# Fitting an antibody to a bacterial thioredoxin

This site on thioredoxin 1 from the Pseudomonas syringae group poses a chemical problem: exposed aromatic and aliphatic side chains lie among acids and bases, largely on helices. A binder must cover the oily surface without stranding the charges. The structures and binding outcomes here all come from computation, not measurement.

Target: MSVIVVNDDEFVKALEKKPPFLLAEFSRPGKNTFGEDDYSTRTGKIMDDLALEYDGKVVILRLPMESCEKTVKAYNVESVPTVIFFKQGERLETVTDFHLKFWFKTRLNEWLAQE

Starting antibody Fv: VH: QVQLVQSGAEVKKPGASVKVSCKASGYNFTKYYMSWVRQAPGQGLEWMGVILSPRGTAYAQKLQGRVTMTTDTSTSTAYMELRSLRSDDTAVYYCARLTLRGLDVWGQGTTVTVSS VL: DIQMTQSPSSLSASVGDRVTITCRASEDVDDFLSWYQQKPGKAPKLLIYAGSNLHTGVPSRFSGSGSGTDFTLTISSLQPEDFATYYCQQFYDGVTFGQGTKLEIK

Structure prediction before any mutation:
Amino acid sequence: MSVIVVNDDEFVKALEKKPPFLLAEFSRPGKNTFGEDDYSTRTGKIMDDLALEYDGKVVILRLPMESCEKTVKAYNVESVPTVIFFKQGERLETVTDFHLKFWFKTRLNEWLAQE
Amino acid sequence: QVQLVQSGAEVKKPGASVKVSCKASGYNFTKYYMSWVRQAPGQGLEWMGVILSPRGTAYAQKLQGRVTMTTDTSTSTAYMELRSLRSDDTAVYYCARLTLRGLDVWGQGTTVTVSS
Amino acid sequence: DIQMTQSPSSLSASVGDRVTITCRASEDVDDFLSWYQQKPGKAPKLLIYAGSNLHTGVPSRFSGSGSGTDFTLTISSLQPEDFATYYCQQFYDGVTFGQGTKLEIK
């Protein structure tokens, strides 16, 4: 399953289904002044890879900051990238700043092993 | 100044275990990953694993089952334990801080010699 | 695992020479590629991060280029202190070092 881009209403509906594990990636992709991908864009690439690798195990949603203003306010998301981990609809962890792909894999594998 | 100081050299027999310590100073220990890398005599660098937090680890597949990495946040110290030692585990063992820039600070190295 | 292949494995060069070392990843590692210098009996030192950025204190004769799978380290005018072994390393997915390139004085 690929990353699913959602708005505020679609996020609420997805969360209400209480998937065992869900990542919410808050994004504002762009490039720096040298034309290089910014950290929000790079996090998006990592999420795209993880969605393929964890297909059927983890739901990954992308929340564009400008399309998800209610959710951004509700979860006090102040920066990008921000990824929020949910288990069965409950927030487990809010992760700010850029993190490496294997950082996310380590967290996800730890949680999946507890199932 | 950021510094990683490792425990002293060890001589072990095959079948024993070794535990190397790495004391960090000059930065917020819990905000960065700690990686372990070893180097056999005349060989290249071999990644052993990384610890992200007290419960988060990833080990090189070759070492899975023989290595344990832990931290003590109250002393800002990382530990690497390698069990069931063999002669080809003879190497210099390094701790190194892993950041978005890669391994930006390295310990001085700990020589572990495994001989029968 | 992502495999990192360095070329050449060793080379001899003279002071003042321009030296180029390449590193190829088996998969796209974006710019999560760093270069290290190691002298005998010492820990490695970070030289280049994100494929092309100089780490603090690294002389400007060192440069890095590339992204994705193909990366190059260049020393524009070799100095006596540059004779060492050089490693590339990816950390996009796991951590993998190249096998190293030993740079010797001719």

Numbering runs sequentially along each chain. Antibody residues are marked VH or VL, and unmarked residues are the target's. Each candidate is compared with the parent sequence, the best design so far.

## Candidate 1

VH Leu98Phe joins VL Asp93Gly, Gly94Glu and Val95Thr. VH Leu98 rests on Phe102, which VL Gly94 and Val95 graze. VL Asp93 pairs with Lys101 and Lys105, near Glu53. Candidate and parent should bind about equally: true or false?

Result: False; predicted binding is far worse. No reliable pose emerges, but losing both lysine salt bridges may contribute.

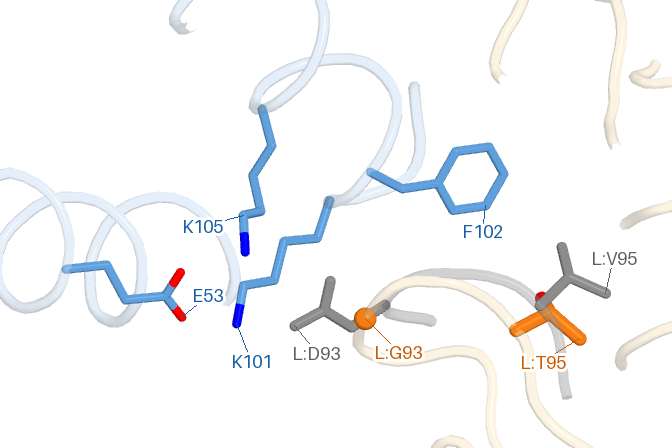
VL Asp93Gly and Val95Thr near Lys101, Phe102 and Lys105, with old side chains gray, new ones orange and target residues blue. In every panel, a dashed line is a polar contact in that particular model; a bond that most other predictions lack is treated as absent in the text.

## Candidate 2

The mutations are VH Tyr33Leu, Arg55Asn and Leu98Ile, with VL Asp30Glu. VH Tyr33 covers Leu100, Phe102 and Trp103, and VH Leu98 meets Phe102. VH Arg55 is free, while VL Asp30 brushes Arg42 and Lys45. Is this a stronger binder?

Result: No, equivalent in the prediction. VH Asn55 hydrogen-bonds to Glu110, perhaps offsetting reduced packing at VH 33 and 98.

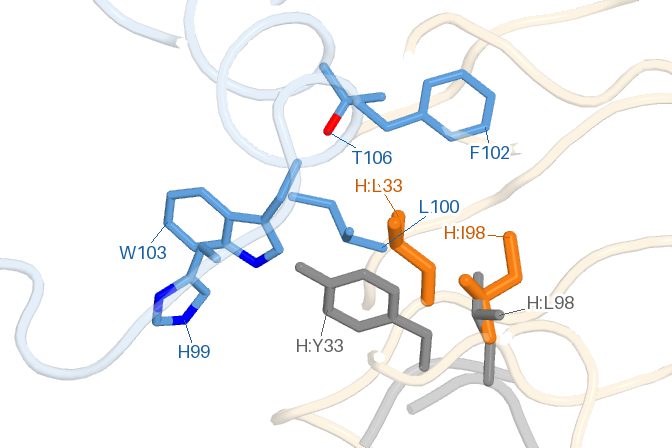
VH Tyr33Leu and Leu98Ile beside Leu100, Phe102 and Trp103.

## Candidate 3

VH Arg55Asn and Leu100Gln accompany VL Phe32Val and Phe91Asp. VH Leu100, in CDR-H3, touches Tyr39 and Phe98. Both VL phenylalanines contact the target's Leu100, and VL Phe32 also meets Phe98. How would you describe the impact on binding?

Result: Negative, most likely. The pose shifts and both VL replacements barely reach the target, suggesting that this oily patch needs larger nonpolar partners.

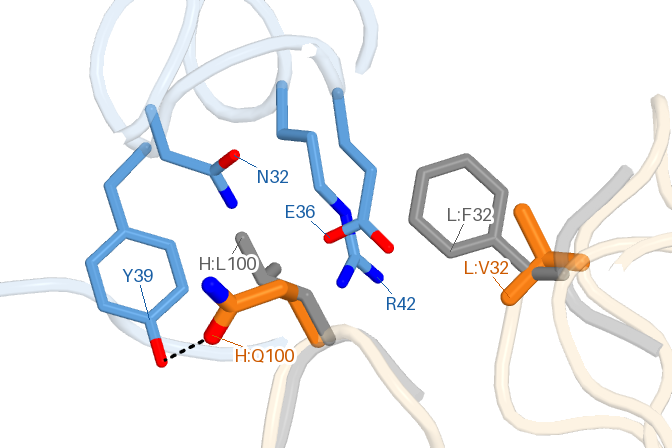
VH Leu100Gln and VL Phe32Val near Tyr39 and Arg42, with the old binder laid onto the new pose.

## Candidate 4

VH Thr57Ser and VL Val95Tyr replace residues that skim Thr106 and Phe102, respectively. Is binding lower or higher afterward?

Result: Lower, by prediction. VL Tyr95 reaches Leu100 and Phe102, but VH Tyr33, Leu52 and Leu98 each lose packing. The added ring may crowd out its neighbors.

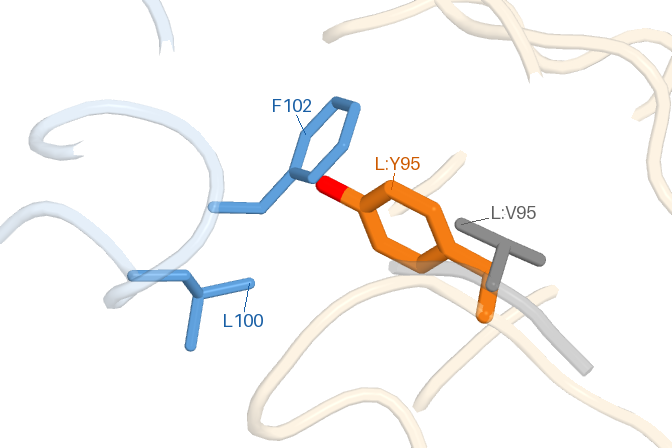
VL Val95Tyr beside Leu100 and Phe102.

## Candidate 5

VH Gly56Asn and Thr57Glu come with VL Asp28Glu and Asp30Phe. Both VH residues graze Thr106. VL Asp28 pairs with Lys45, which VL Asp30 brushes. How does this look for binding?

Result: Unremarkable, with predicted binding about unchanged. VH Asn56 meets Trp103 and VL Phe30 leans on Lys45, possibly compensating for the lost salt bridge.

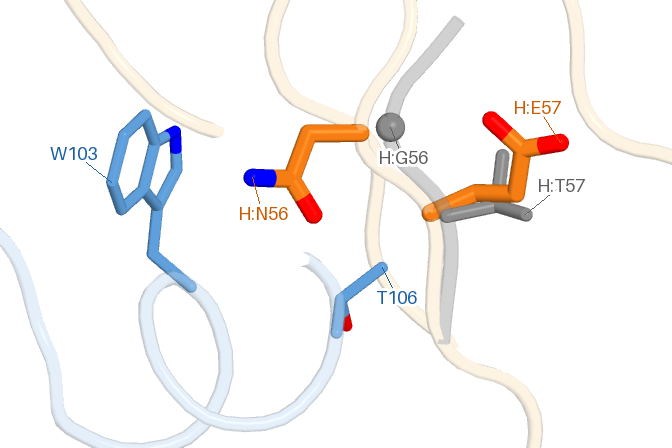
VH Gly56Asn and Thr57Glu near Trp103 and Thr106, with the old binder laid onto the new pose.

## Candidate 6

VH Gly56Glu, beside Thr106, joins VL Asp30Glu, Asp31Glu and Phe32Ser in CDR-L1. VL Asp30 makes only glancing contacts, VL Asp31 pairs with Arg42, and VL Phe32 covers Phe98 and Leu100. Binding should stay about equal: true or false?

Result: False; modelled binding is far worse, without a dependable pose. Serine may leave the oily patch uncovered, and VH Glu56 might repel Glu110.

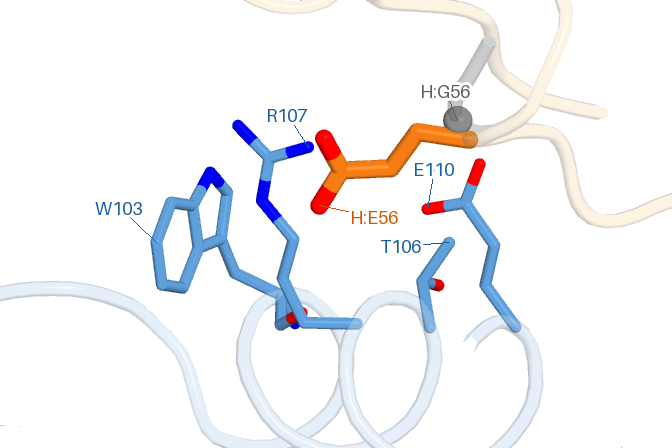
VH Gly56Glu near Trp103, Thr106, Arg107 and Glu110, with the candidate laid onto the parent's pose.

## Candidate 7

VH Leu52Ile and Leu100Met accompany VL Asp31Tyr and Tyr92Ser. VH Leu52 contacts Phe102, Trp103 and Thr106, and VH Leu100 meets Tyr39 and Phe98. VL Asp31 pairs with Arg42. VL Tyr92 touches Ile46 and Lys101 and hydrogen-bonds to Asp49. Is this a stronger binder?

Result: No, predicted weaker. The pose is uncertain, though giving up the Arg42 salt bridge is one plausible cost.

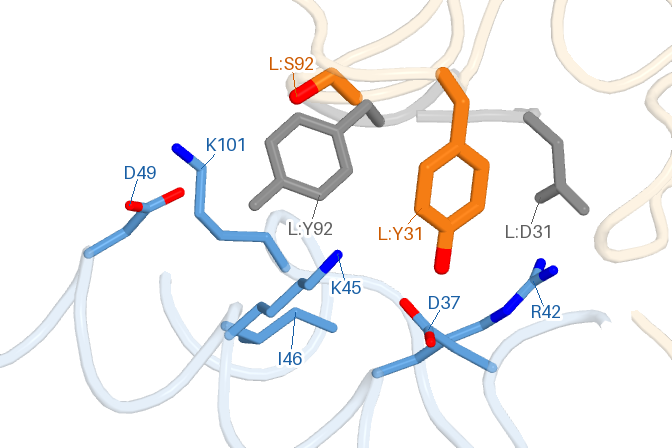
VL Tyr92Ser and Asp31Tyr near Arg42, Ile46, Asp49 and Lys101.

## Candidate 8

VH takes Tyr33Phe, Ser53Glu, Arg55Asp and Leu103Ala. Only VH Tyr33 has steady contacts, with Leu100, Phe102 and Trp103. What is the impact on binding?

Result: Negative, most likely. VH Asp55 hydrogen-bonds to His99 and Trp103, but VH Phe33 trades its hydrophobic partners for His99, and VH Leu52 leaves Trp103. The lost packing may outweigh the new bonds.

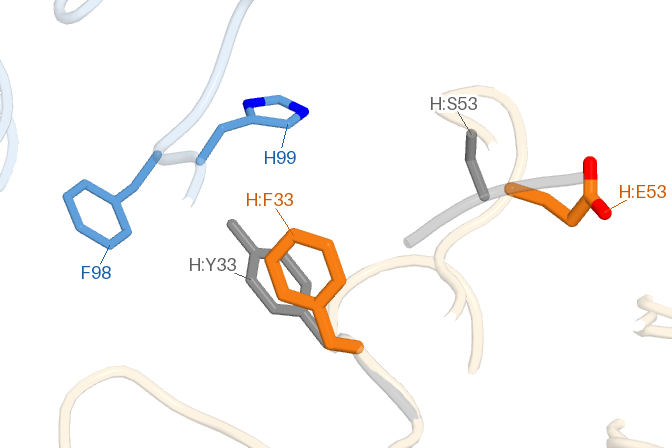
VH Tyr33Phe and Ser53Glu with Phe98 and His99, the old binder laid onto the new pose.

## Candidate 9

VH Leu98Trp and Leu100Val join VL Tyr92Phe and Asp93Ala. The leucines contact the target's aromatic rings, while the VL pair holds Asp49, Lys101 and Lys105. Is binding lower or higher?

Result: Much lower in the prediction, with no trustworthy pose. Removing the hydroxyl and carboxylate probably strands those charges, and tryptophan may be too bulky.

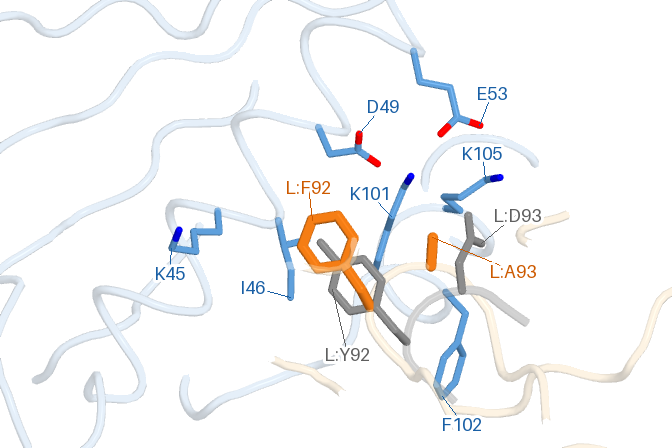
VL Tyr92Phe and Asp93Ala near Asp49, Lys101 and Lys105.

## Candidate 10

VH takes Tyr33Asn, Leu52Phe, Thr57His and Leu100Phe. VH Tyr33 and Leu52 share Phe102 and Trp103, VH Thr57 skims Thr106, and VH Leu100 meets Tyr39 and Phe98. How does this look?

Result: Poor; predicted binding deteriorates sharply. No clear pose explains it, though three new rings might not fit.

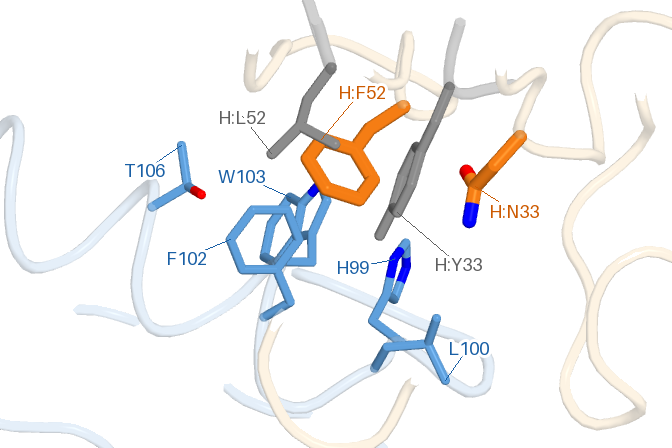
VH Leu52Phe and Tyr33Asn beside Phe102, Trp103 and Thr106.

## Candidate 11

VH Leu100Glu alters the partner of Tyr39 and Phe98, and VL Tyr92Asn that of Ile46, Asp49 and Lys101. Binding should stay about equal: true or false?

Result: True, about equal as computed. VH Glu100 keeps both ring contacts and adds hydrogen bonds, including one to Tyr39. These may balance VL Asn92's much fainter contacts.

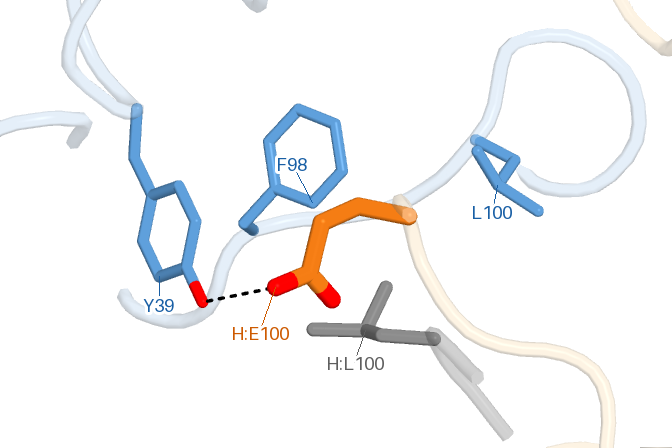
VH Leu100Glu beside the target's Tyr39, Phe98 and Leu100.

## Candidate 12

VH Asn28Thr and Gly56Leu accompany VL Phe32Tyr. VH Asn28 is free, VH Gly56 grazes Thr106, and VL Phe32 covers Phe98 and Leu100. Is this a stronger binder?

Result: Yes, predicted stronger, and it becomes the parent sequence. VH Leu56 spreads across Trp103, Thr106, Arg107 and Glu110. VL Tyr32 keeps the ring's packing while hydrogen-bonding to Arg42. Either gain could outweigh the loss of VL Asp28's salt bridge to Lys45.

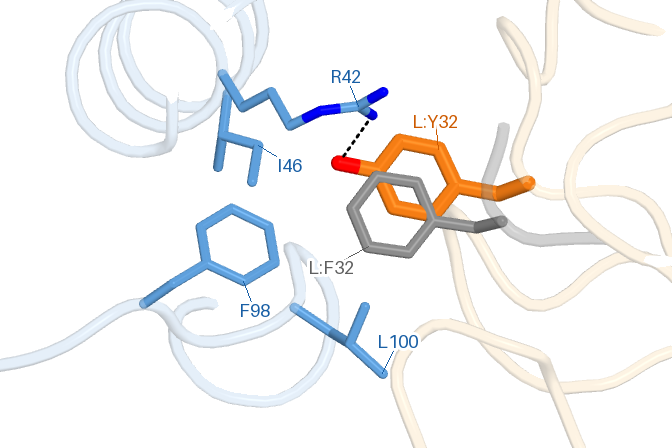
VL Phe32Tyr beside Arg42, Phe98 and Leu100.

## Candidate 13

VL Phe91Gly and Asp93Ser change CDR-L3, where the phenylalanine rests on Leu100 and the aspartate bridges Lys101 and Lys105. What is the impact on binding?

Result: Strongly negative, most likely. Both salt bridges vanish, and VL Gly91, VH Tyr33 and VH Leu98 all lack packing against the target's Leu100. Charge pairing and burial probably both suffer.

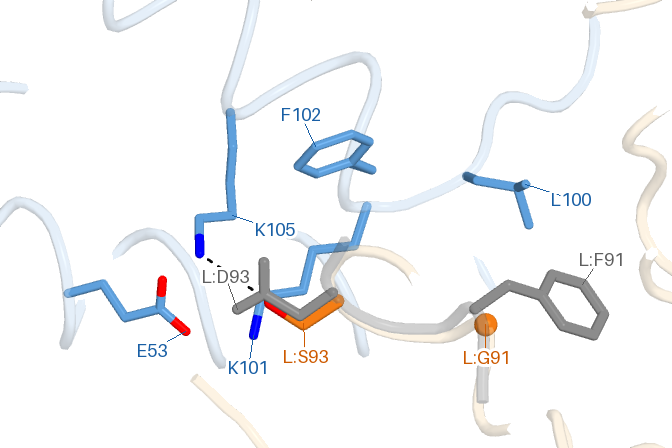
VL Asp93Ser and Phe91Gly near Leu100, Lys101 and Lys105.

## Candidate 14

VL takes Tyr32Trp, Asp93Ala and Val95Ile. VL Tyr32 engages Arg42, Phe98 and Leu100, VL Asp93 holds the two lysines, and VL Val95 skims Phe102. Is binding lower or higher?

Result: Predicted far lower, with the pose unresolved. Losing the aspartate is again a suspect, although tryptophan may also fit badly.

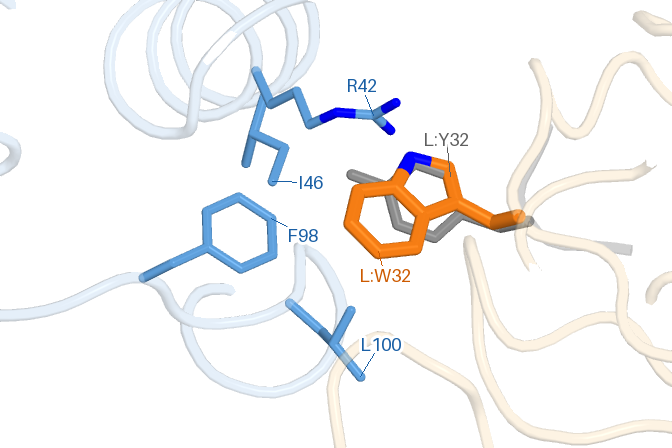
VL Tyr32Trp beside Arg42, Phe98 and Leu100.

## Candidate 15

VL Tyr32Val and Tyr92Trp replace two tyrosines. The first bonds to Arg42 and covers Phe98 and Leu100, while the second bonds to Asp49 and touches Lys101. How does this look?

Result: Poor; modelled binding falls steeply. VL Val32 merely brushes Arg42, and VL Trp92 lies against Lys45 and Ile46. That packing apparently cannot replace both hydrogen bonds and the lost cover.

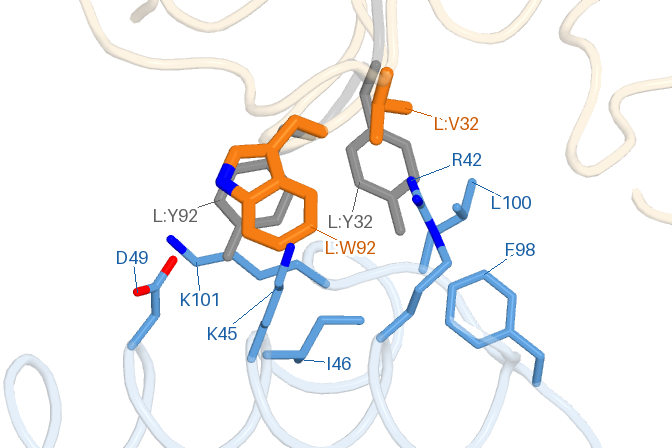
VL Tyr92Trp and Tyr32Val near Arg42, Asp49, Phe98 and Leu100.

## Candidate 16

VH Phe29Ile and VL Asn53Lys replace residues without steady target contacts. Binding should stay about equal: true or false?

Result: False; predicted binding is better, and both mutations enter the parent sequence. VL Lys53 reaches from CDR-L2 to form a salt bridge with Glu36. This is the likelier cause, since VH Ile29 stays out of contact.

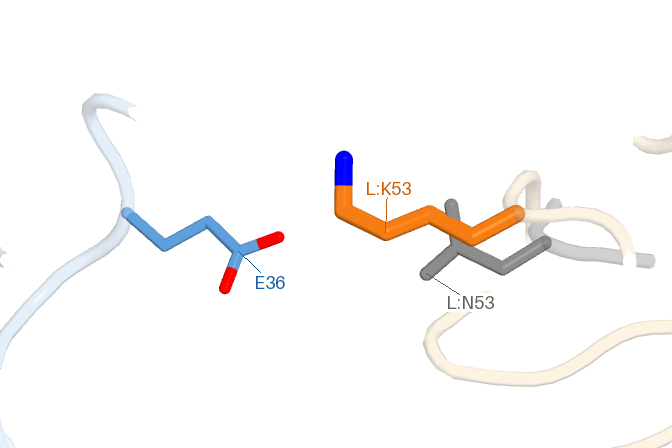
VL Asn53Lys beside Glu36.

## Candidate 17

VH Tyr33Met and Ser53Arg join VL His55Glu and Val95Ile. Only VH Tyr33 has steady contacts, now bonding to His99 and touching Leu100 and Trp103. Is this a stronger binder?

Result: Yes, predicted stronger, so all four mutations are kept. VH Arg53 pairs with Glu93 and lies on Trp103, which may outweigh its closeness to Arg107. VH Met33 only grazes Leu100, and neither new VL residue makes steady contact.

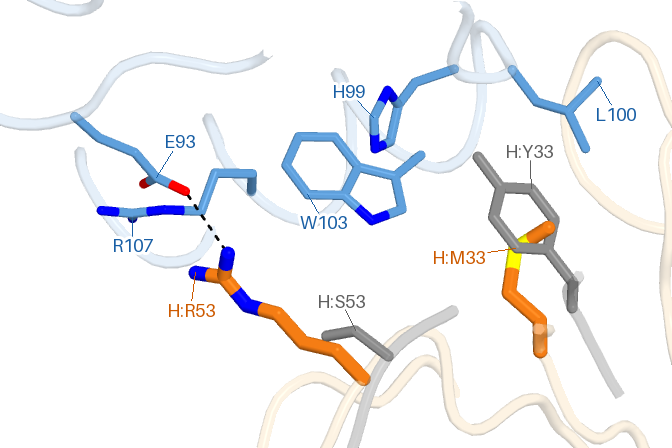
VH Tyr33Met and Ser53Arg near Glu93, Leu100, Trp103 and Arg107.

## What the target wants

The best design is candidate 17, which combines its own mutations with those of candidates 12 and 16. It is predicted to bind far better than the start, with a confidently modelled interface.

Final sequence: VH: QVQLVQSGAEVKKPGASVKVSCKASGYTITKYMMSWVRQAPGQGLEWMGVILRPRLTAYAQKLQGRVTMTTDTSTSTAYMELRSLRSDDTAVYYCARLTLRGLDVWGQGTTVTVSS VL: DIQMTQSPSSLSASVGDRVTITCRASEDVDDYLSWYQQKPGKAPKLLIYAGSKLETGVPSRFSGSGSGTDFTLTISSLQPEDFATYYCQQFYDGITFGQGTKLEIK

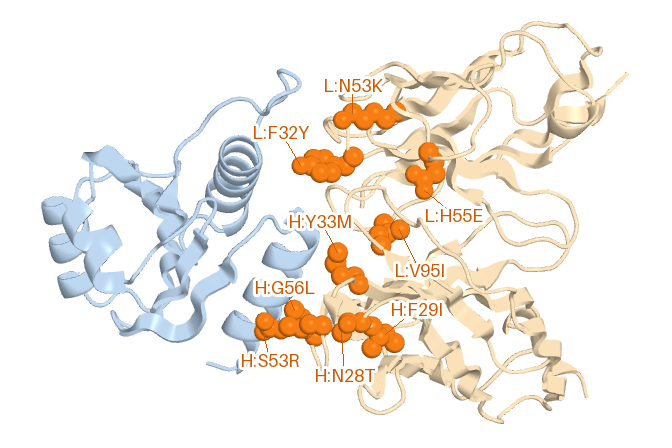
The final complex, with the target pale blue, the binder pale orange and side chains that differ from the start as orange spheres.

The predictions favor nonpolar cover at the center. VL Tyr32, VL Phe91 and VH Leu100 gather around the target's Leu100, with VL Tyr32 and VH Leu100 also covering Phe98. VH Trp47, Val50 and Ala58 meet Phe102, while leucines at VH 52 and 56 cover Trp103 and Thr106.

Around that center they favor complementary charges: acids at VL 31 for Arg42 and VL 93 for Lys101 and Lys105, and bases at VL 53 for Glu36 and VH 53 for Glu93. Tyrosines at VL 32 and 92 add hydrogen bonds to Arg42 and Asp49.

Since mutations always come in groups, individual effects remain inferences. The predictions argue against removing VL Asp93, shrinking the rings at VL 32 or 91, or placing bulky aromatics at VH 98 or VL 95. VH 33 and the salt bridge from VL Asp28 appear more forgiving.